Q: The target is DNA polymerase subunit beta from the TACK group, possibly just one domain of it: MKYDDILEEVKRYLGRLSKRVEVKEAYLFGSTARGDRLMSSDVDLLIISPSVENMRPDERIRLVHTAWKYRLPADIFILTPAEFEYLKDKSVVLRDASKYWVKIL

The starting binder is an antibody Fv, numbered sequentially along each chain: VH: QVQLQESGPGLVKPSQTLSLTCSFSGFSLSTSNMGVGWIRQPSGKGLEWLAHIDDLDDKAYNPSLKSRLTISKDTSKNQVSLKITSVTAADTAVYFCAHLNSLTRSFDYWGQGTLVTVSS VL: DIQMTQSTSSLSASVGDRVTITCRASQSGVAVYNWYQQKPGKAVKLLIYYASNLASGVPSRFSGSGSGTDYTLTISSLQQEDFATYFCQQSYEDIFTFGQGTKLEIK

Predicted complex (target, then binder):
Amino acid sequence: MKYDDILEEVKRYLGRLSKRVEVKEAYLFGSTARGDRLMSSDVDLLIISPSVENMRPDERIRLVHTAWKYRLPADIFILTPAEFEYLKDKSVVLRDASKYWVKIL
Amino acid sequence: QVQLQESGPGLVKPSQTLSLTCSFSGFSLSTSNMGVGWIRQPSGKGLEWLAHIDDLDDKAYNPSLKSRLTISKDTSKNQVSLKITSVTAADTAVYFCAHLNSLTRSFDYWGQGTLVTVSS
Amino acid sequence: DIQMTQSTSSLSASVGDRVTITCRASQSGVAVYNWYQQKPGKAVKLLIYYASNLASGVPSRFSGSGSGTDYTLTISSLQQEDFATYFCQQSYEDIFTFGQGTKLEIK
């Protein structure tokens, strides 16, 4: 599975998701973004949306995964802009990912 | 750079099918997150969204009209077509096509519109 | 089944005035809200997307705000070229709904 095919599917996914929520930013991270992807590796996405401010975590999980139609597994995280600003310097995971992630949107 | 132009028959008789074509340049429906929508405006009235189609061939129709509407695209010709069946005088309007930004859910570039009159 | 209501169909104002145009959704929910300007003889122009973001090339005197069911377009100091009809628009579940429009006229 080539990186360009994954990127195009992520773009299609963002179009589908945008029917439900405002998508301000999106980032690809994990092994796909680093270029050390294994054949079975997950697609890792971070989405920034103000529309999820009043959604519980379980509602967010259902929202982001319902639109995912690609056969590769995906780990999809959605944060508000405020949550993102707060967490990007405080979360070890986000600080590490920010060193190499690919901004899609 | 982005330009859209509507073409239509001008005059249509009641009960016939109205066919409209949107020809556009400056973008392609082979590009992700691009779409084209149709909006109409009867004289002295507001805007009414009719339908849109996007790069994924996803189609959406105004629910109050959907039984009469068919939208289609020809990506290689940069054209989108709309058909409205069984027209009446209520379908007399200026018809616009517009580029749909699928991410912002907005019509950011519009054609000038074409008048269609339904008259016996 | 969400409807967008612009209760004011016509509004008179003078150059330099601060003008507010309102739009109300029939229900609250997760949706996108945009504003458009229409002048006779010109293409319809997107002004505001996502309730508050200025579209490219739109003067900074235009602003948008709102949440829930109530949305507002504001022109901070009206210019001669701003006399036009203004429409709000909602997108919800791939359905698009326009308000009835508010015509802004010279007093």

A: Every structure and binding outcome here is a prediction from modelled complexes of binder and target, not a measurement.

Q: What does heavy-chain Asn33→Gly do in CDR-H1?

A: The design ranks far lower than the start, which remains the reference. Asn33 only grazes target Lys11 and Gly15, yet with glycine the binder cannot be placed reliably on the target. Such light contacts do not explain so large a drop, though glycine may loosen the loop.

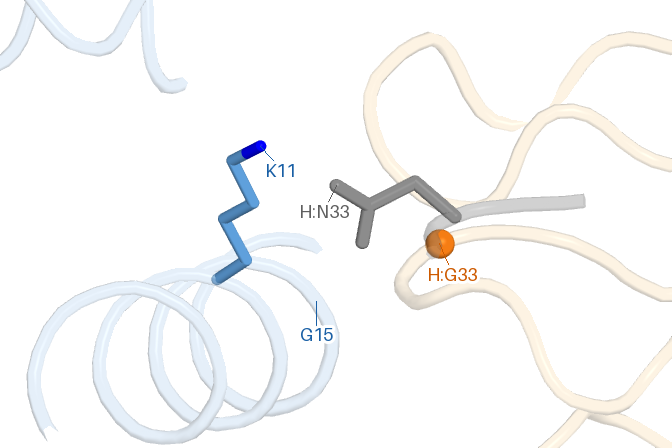
Heavy-chain Asn33→Gly near target Lys11 and Gly15, with the old side chain in gray, the new one in orange and target residues in blue. Only one of the repeated predictions is pictured each time, with dashes for its possible hydrogen bonds; only those that persist from model to model count as bonds in the text.

Q: How about light-chain Tyr50→His, in CDR-L2?

A: It ranks higher and becomes the reference. Either ring rests against target Glu22. Elsewhere, light-chain Val30 gains contact with target Ser51 and light-chain Val32 with Glu22, while heavy-chain Ser32 loses its packing against target Lys11. The smaller ring may let the light chain settle closer.

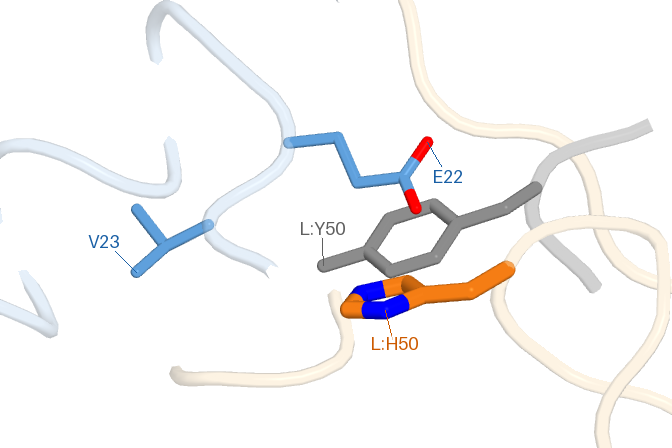
Light-chain Tyr50→His beside target Glu22 and Val23.

Q: With that histidine kept, what comes of heavy-chain Ser102→Ala in CDR-H3?

A: The rank is essentially unchanged, and the reference keeps serine. Both residues just brush target Gly15 and Ser18, which suggests the hydroxyl contributes little.

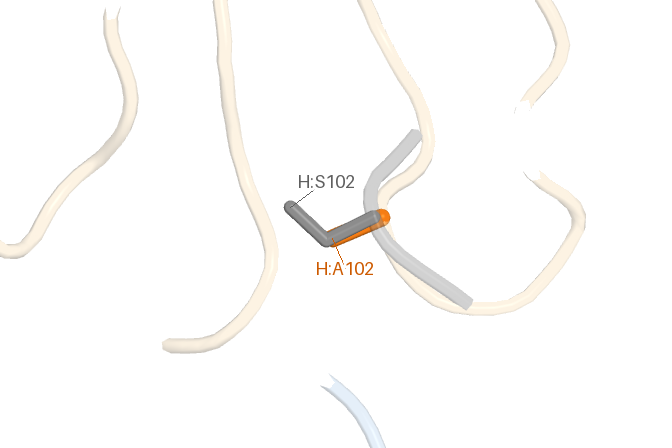
Heavy-chain Ser102→Ala, with no target residue near enough to draw.

Q: And heavy-chain Asn33→Trp?

A: This design ranks lower. In the current reference, Asn33 hydrogen-bonds to the backbone of target Lys11. Tryptophan keeps that bond and lies against target Lys11, Leu14, Ile104 and Leu105. Heavy-chain Ser32 also regains Lys11, and light-chain His50 hydrogen-bonds to target Glu22. However, heavy-chain Leu103 loses a backbone hydrogen bond to target Ser18, and light-chain Val32 leaves Glu22. Accommodating the bulky ring may cost more than its contacts return.

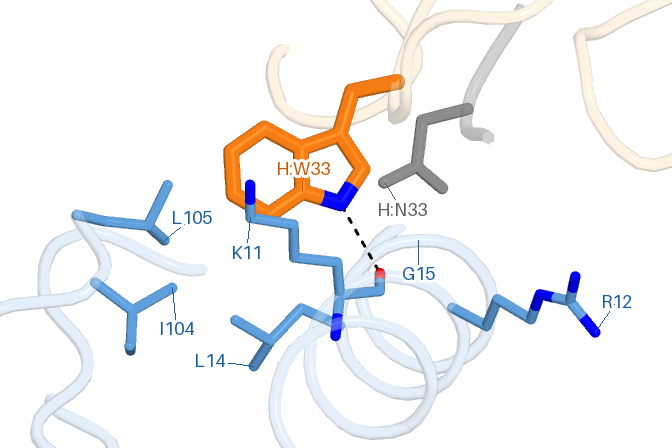
Heavy-chain Asn33→Trp among target Lys11, Leu14, Ile104 and Leu105.

Q: What about heavy-chain Asn33→Asp?

A: Aspartate ranks lower than the reference too. It has nearly the shape of asparagine, but loses the bond to the target Lys11 backbone and makes no lasting contact. A likely reason is that its carboxylate cannot donate a hydrogen bond as the amide can.

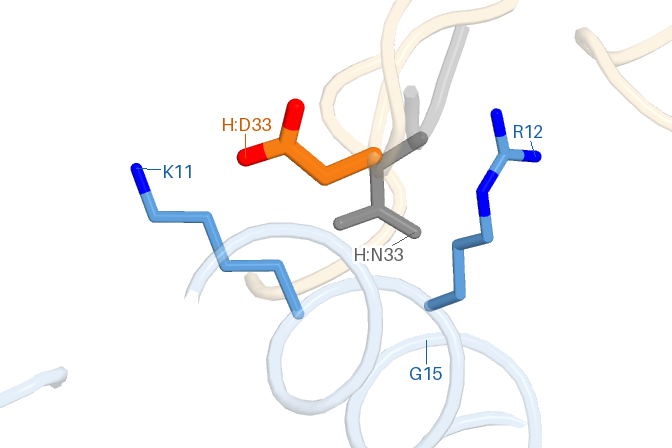
Heavy-chain Asn33→Asp with target Lys11, Arg12 and Gly15.

Q: In CDR-L3, how does light-chain Asp94→Glu fare?

A: It ranks lower. Both acids sit against target Lys19 and form a salt bridge with it, so the contacts leave the difference unexplained. Possibly the longer, more flexible glutamate is harder to hold in place.

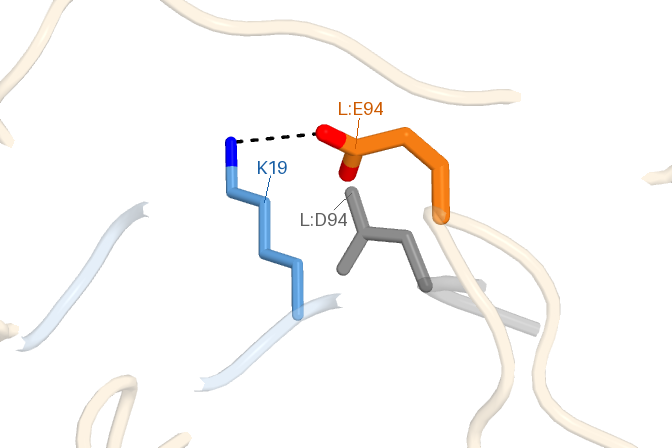
Light-chain Asp94→Glu next to target Lys19.

Q: What does the same exchange give in CDR-H2, as heavy-chain Asp58→Glu?

A: That design is about level with the reference, so Asp58 stays. Either acid forms a salt bridge with target Lys19, and this position apparently has room for the extra length.

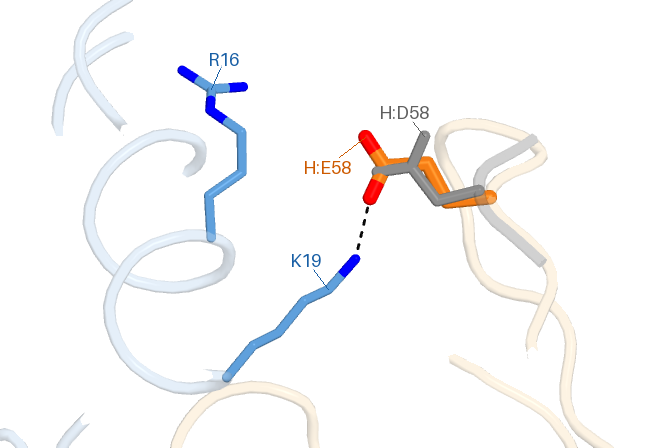
Heavy-chain Asp58→Glu with target Arg16 and Lys19.

Q: And heavy-chain Asp54→Lys, in that same loop?

A: The lysine design ranks lower. Asp54 has no consistent contact with the target, whereas lysine brings a positive charge close to target Lys19. The bridge from heavy-chain Asp58 to Lys19 disappears, as does the contact of light-chain Val32 with target Glu22. Heavy-chain Asp55 gains a bridge to target Arg12, but the repulsion and lost contacts seem to outweigh it.

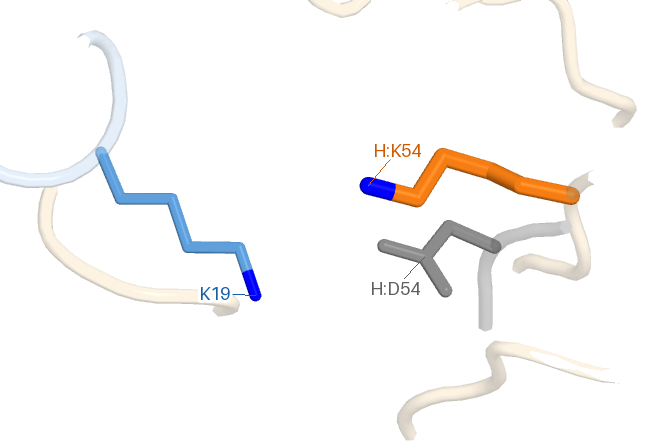
Heavy-chain Asp54→Lys near target Lys19.

Q: What happens with heavy-chain Ser102→Arg?

A: It ranks far lower. Serine only skims target Gly15 and Ser18, and with arginine no dependable binding arrangement emerges. A long, positive side chain plausibly suits this lysine- and arginine-rich surface poorly, but there are no trustworthy contacts to confirm that.

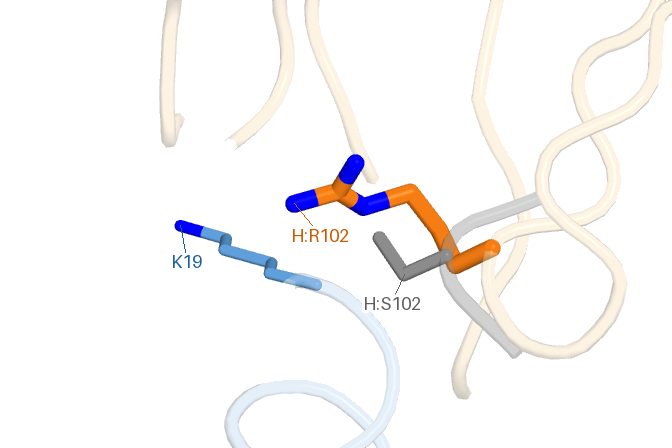
Heavy-chain Ser102→Arg with target Lys19.

Q: How does light-chain His50→Val compare?

A: Valine ranks far lower than histidine. It still rests against target Glu22, so the contacts do not account for the drop. Its branching close to the backbone might fit this spot badly.

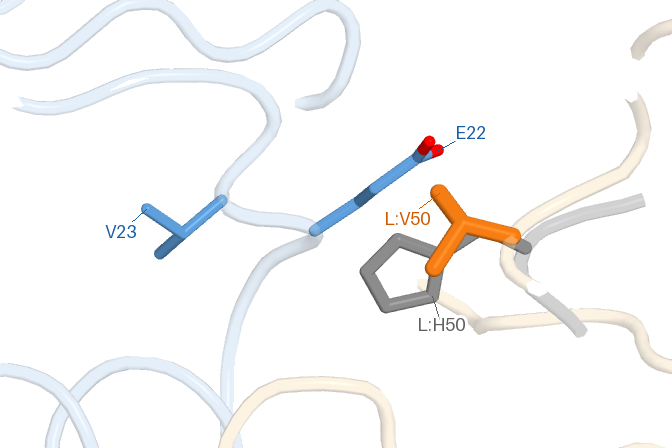
Light-chain His50→Val beside target Glu22 and Val23.

Q: What about light-chain Asp94→Tyr?

A: This one ranks far lower as well. Asp94 lies against target Lys19 and pairs with its charge, while the tyrosine design has no reliable placement on the target. Trading a compact acid for a large neutral ring probably removes an important anchor.

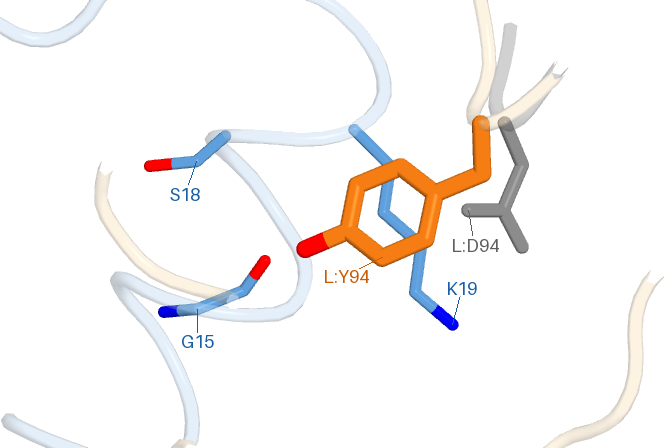
Light-chain Asp94→Tyr laid onto the earlier design's pose, with target Gly15, Ser18 and Lys19.

Q: And heavy-chain Ser102→Asp?

A: It ranks lower. Like serine, aspartate hardly reaches target Gly15 and Ser18. Heavy-chain Asp55 gains a salt bridge to target Arg12 and light-chain His50 a hydrogen bond to target Glu22, but heavy-chain Asp58 loses its bridge to target Lys19. That loss may matter more than the gains.

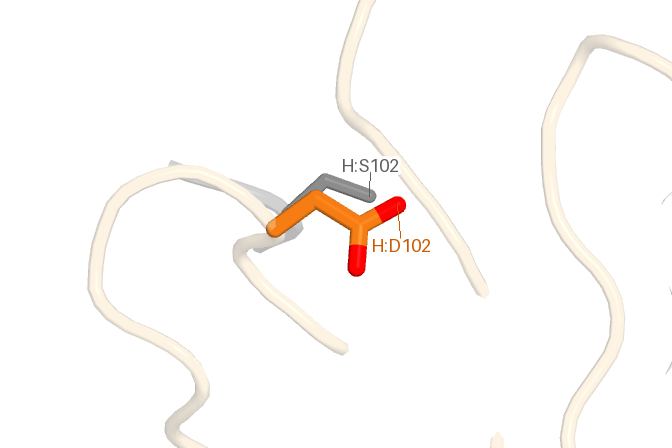
Heavy-chain Ser102→Asp, with no target residue close enough to show.

Q: Where does heavy-chain Asp58→Trp land?

A: It ranks lower than the reference. The salt bridge with target Lys19 gives way to a glancing touch. Since glutamate is tolerated here, negative charge appears to count for more than exact length.

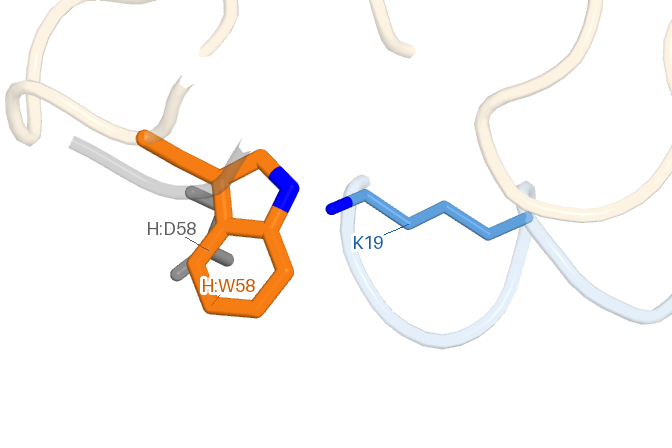
Heavy-chain Asp58→Trp next to target Lys19.

Q: What about heavy-chain Leu56→Glu in CDR-H2 together with light-chain Val30→Ile in CDR-L1?

A: The pair ranks far higher, and both mutations pass into the new reference. Leu56 only brushes target Arg12 and Arg16, whereas glutamate lies along Arg12 and forms a salt bridge with Arg16. Neighbouring heavy-chain Asp55 also gains a bridge to Arg12. In the light chain, Val30 contacts target Val21 and Ser51, and isoleucine keeps just Val21. An acid suits two arginines and a larger hydrophobic group may suit Val21, but neither mutation appears alone, so the credit cannot be divided.

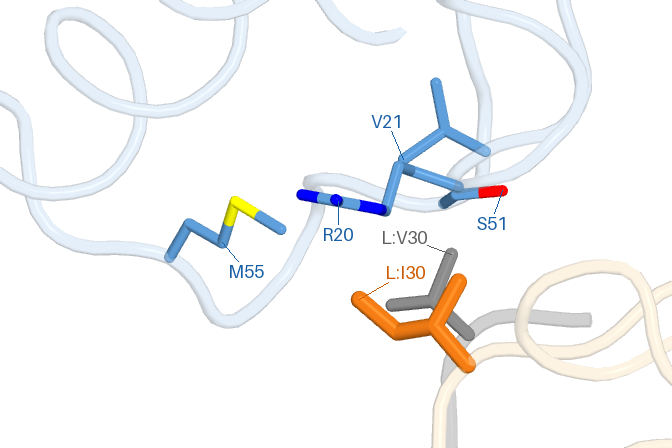
Light-chain Val30→Ile among target Arg20, Val21, Ser51 and Met55.

Q: From there, what does heavy-chain Ser32→Thr do in CDR-H1?

A: The rank hardly moves, and serine is retained. Threonine preserves the hydrogen bond to target Glu8 and adds packing against target Lys11 and Arg12, while heavy-chain Asp55 loses its bridge to Arg12. These changes may roughly cancel.

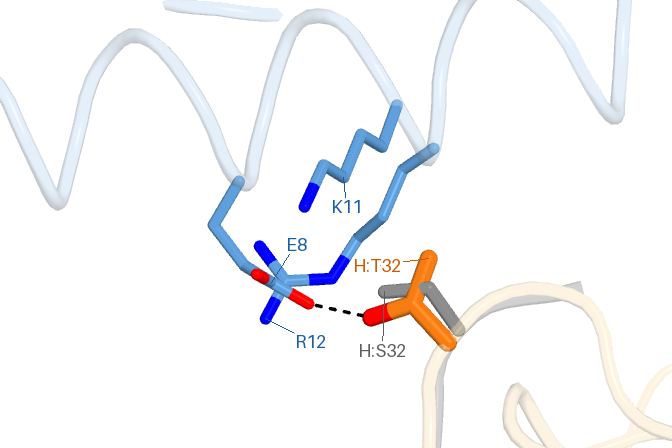
Heavy-chain Ser32→Thr with target Glu8, Lys11 and Arg12.

Q: And light-chain His50→Ala?

A: It ranks about the same, so histidine stays. Alanine gives up most of the contact with target Glu22, suggesting that this packing is dispensable here. Valine's poor showing may therefore reflect shape rather than the missing ring, although valine is compared with an earlier reference.

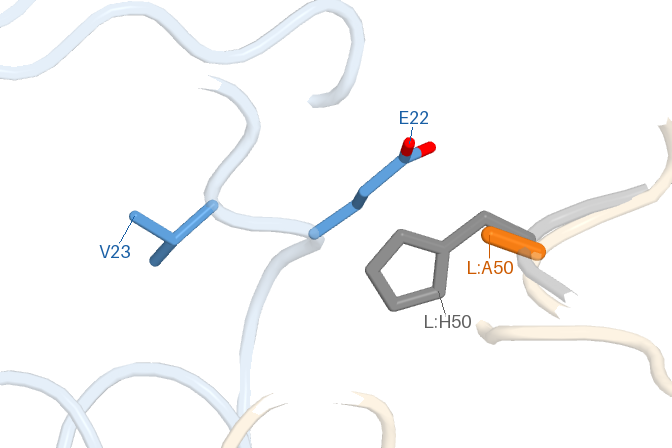
Light-chain His50→Ala beside target Glu22 and Val23.

Q: How does light-chain Val32→Met fare in CDR-L1?

A: Methionine ranks higher and gives a new reference. Val32 by now only grazes target Glu22, while methionine settles against target Val21, and light-chain Ile30 picks up target Ser51. The longer, flexible side chain probably reaches a hydrophobic spot that valine cannot.

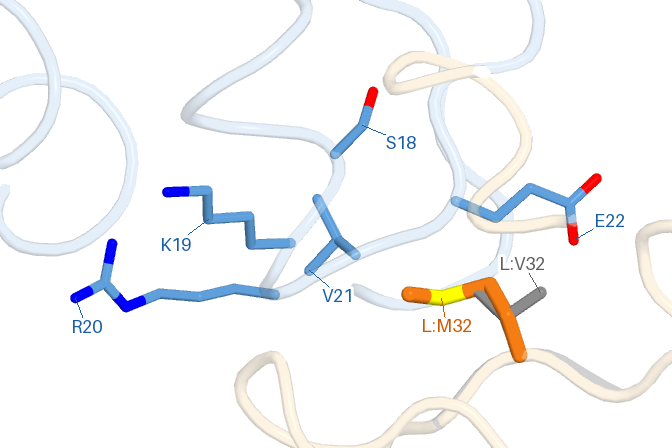
Light-chain Val32→Met near target Ser18, Lys19, Arg20, Val21 and Glu22.

Q: Which design is best overall?

A: That one, which ranks far higher than the start and has a confidently predicted interface. It carries heavy-chain Leu56→Glu with light-chain Val30→Ile, Val32→Met and Tyr50→His: VH: QVQLQESGPGLVKPSQTLSLTCSFSGFSLSTSNMGVGWIRQPSGKGLEWLAHIDDEDDKAYNPSLKSRLTISKDTSKNQVSLKITSVTAADTAVYFCAHLNSLTRSFDYWGQGTLVTVSS VL: DIQMTQSTSSLSASVGDRVTITCRASQSGIAMYNWYQQKPGKAVKLLIYHASNLASGVPSRFSGSGSGTDYTLTISSLQQEDFATYFCQQSYEDIFTFGQGTKLEIK

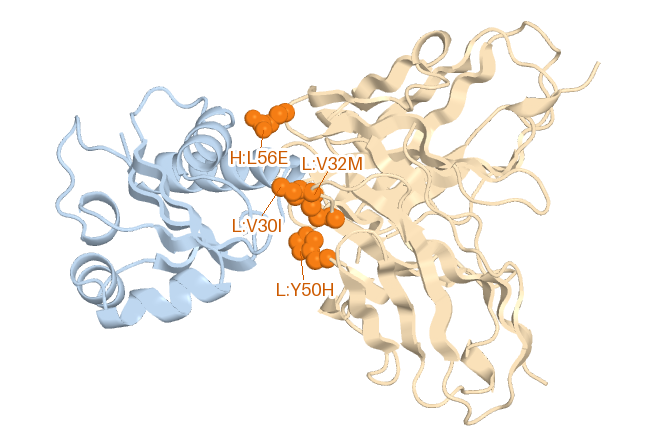
The whole final complex, with the target in pale blue, the binder in pale orange and side chains that differ from the start as orange spheres.

Q: So what does this target want from a binder?

A: The predictions favor well-placed acids facing its basic helical residues. Target Lys19 pairs with light-chain Asp94, where the shorter acid is preferred, and heavy-chain Asp58, where either acid serves. Heavy-chain Glu56 meets target Arg12 and Arg16, and light-chain Glu93 bridges to target Arg20.

Hydrophobic contacts accompany these charges, with light-chain Ile30 and Met32 on target Val21, and heavy-chain Leu103 on target Leu14 and Leu105. Heavy-chain Arg105 lies against target Ser18 and Lys19. Small polar side chains supply hydrogen bonds, from heavy-chain Asn33 to the target Lys11 backbone and from serine or threonine at heavy-chain 32 to target Glu8. Heavy-chain 102 does best small and neutral, and light-chain 50 with histidine or alanine rather than tyrosine or valine.

The predictions disfavor aromatic rings in place of the acids at target Lys19, added positive charge near that lysine, and glycine, aspartate or tryptophan at heavy-chain 33. Extra contacts need not improve predicted binding when they displace existing ones.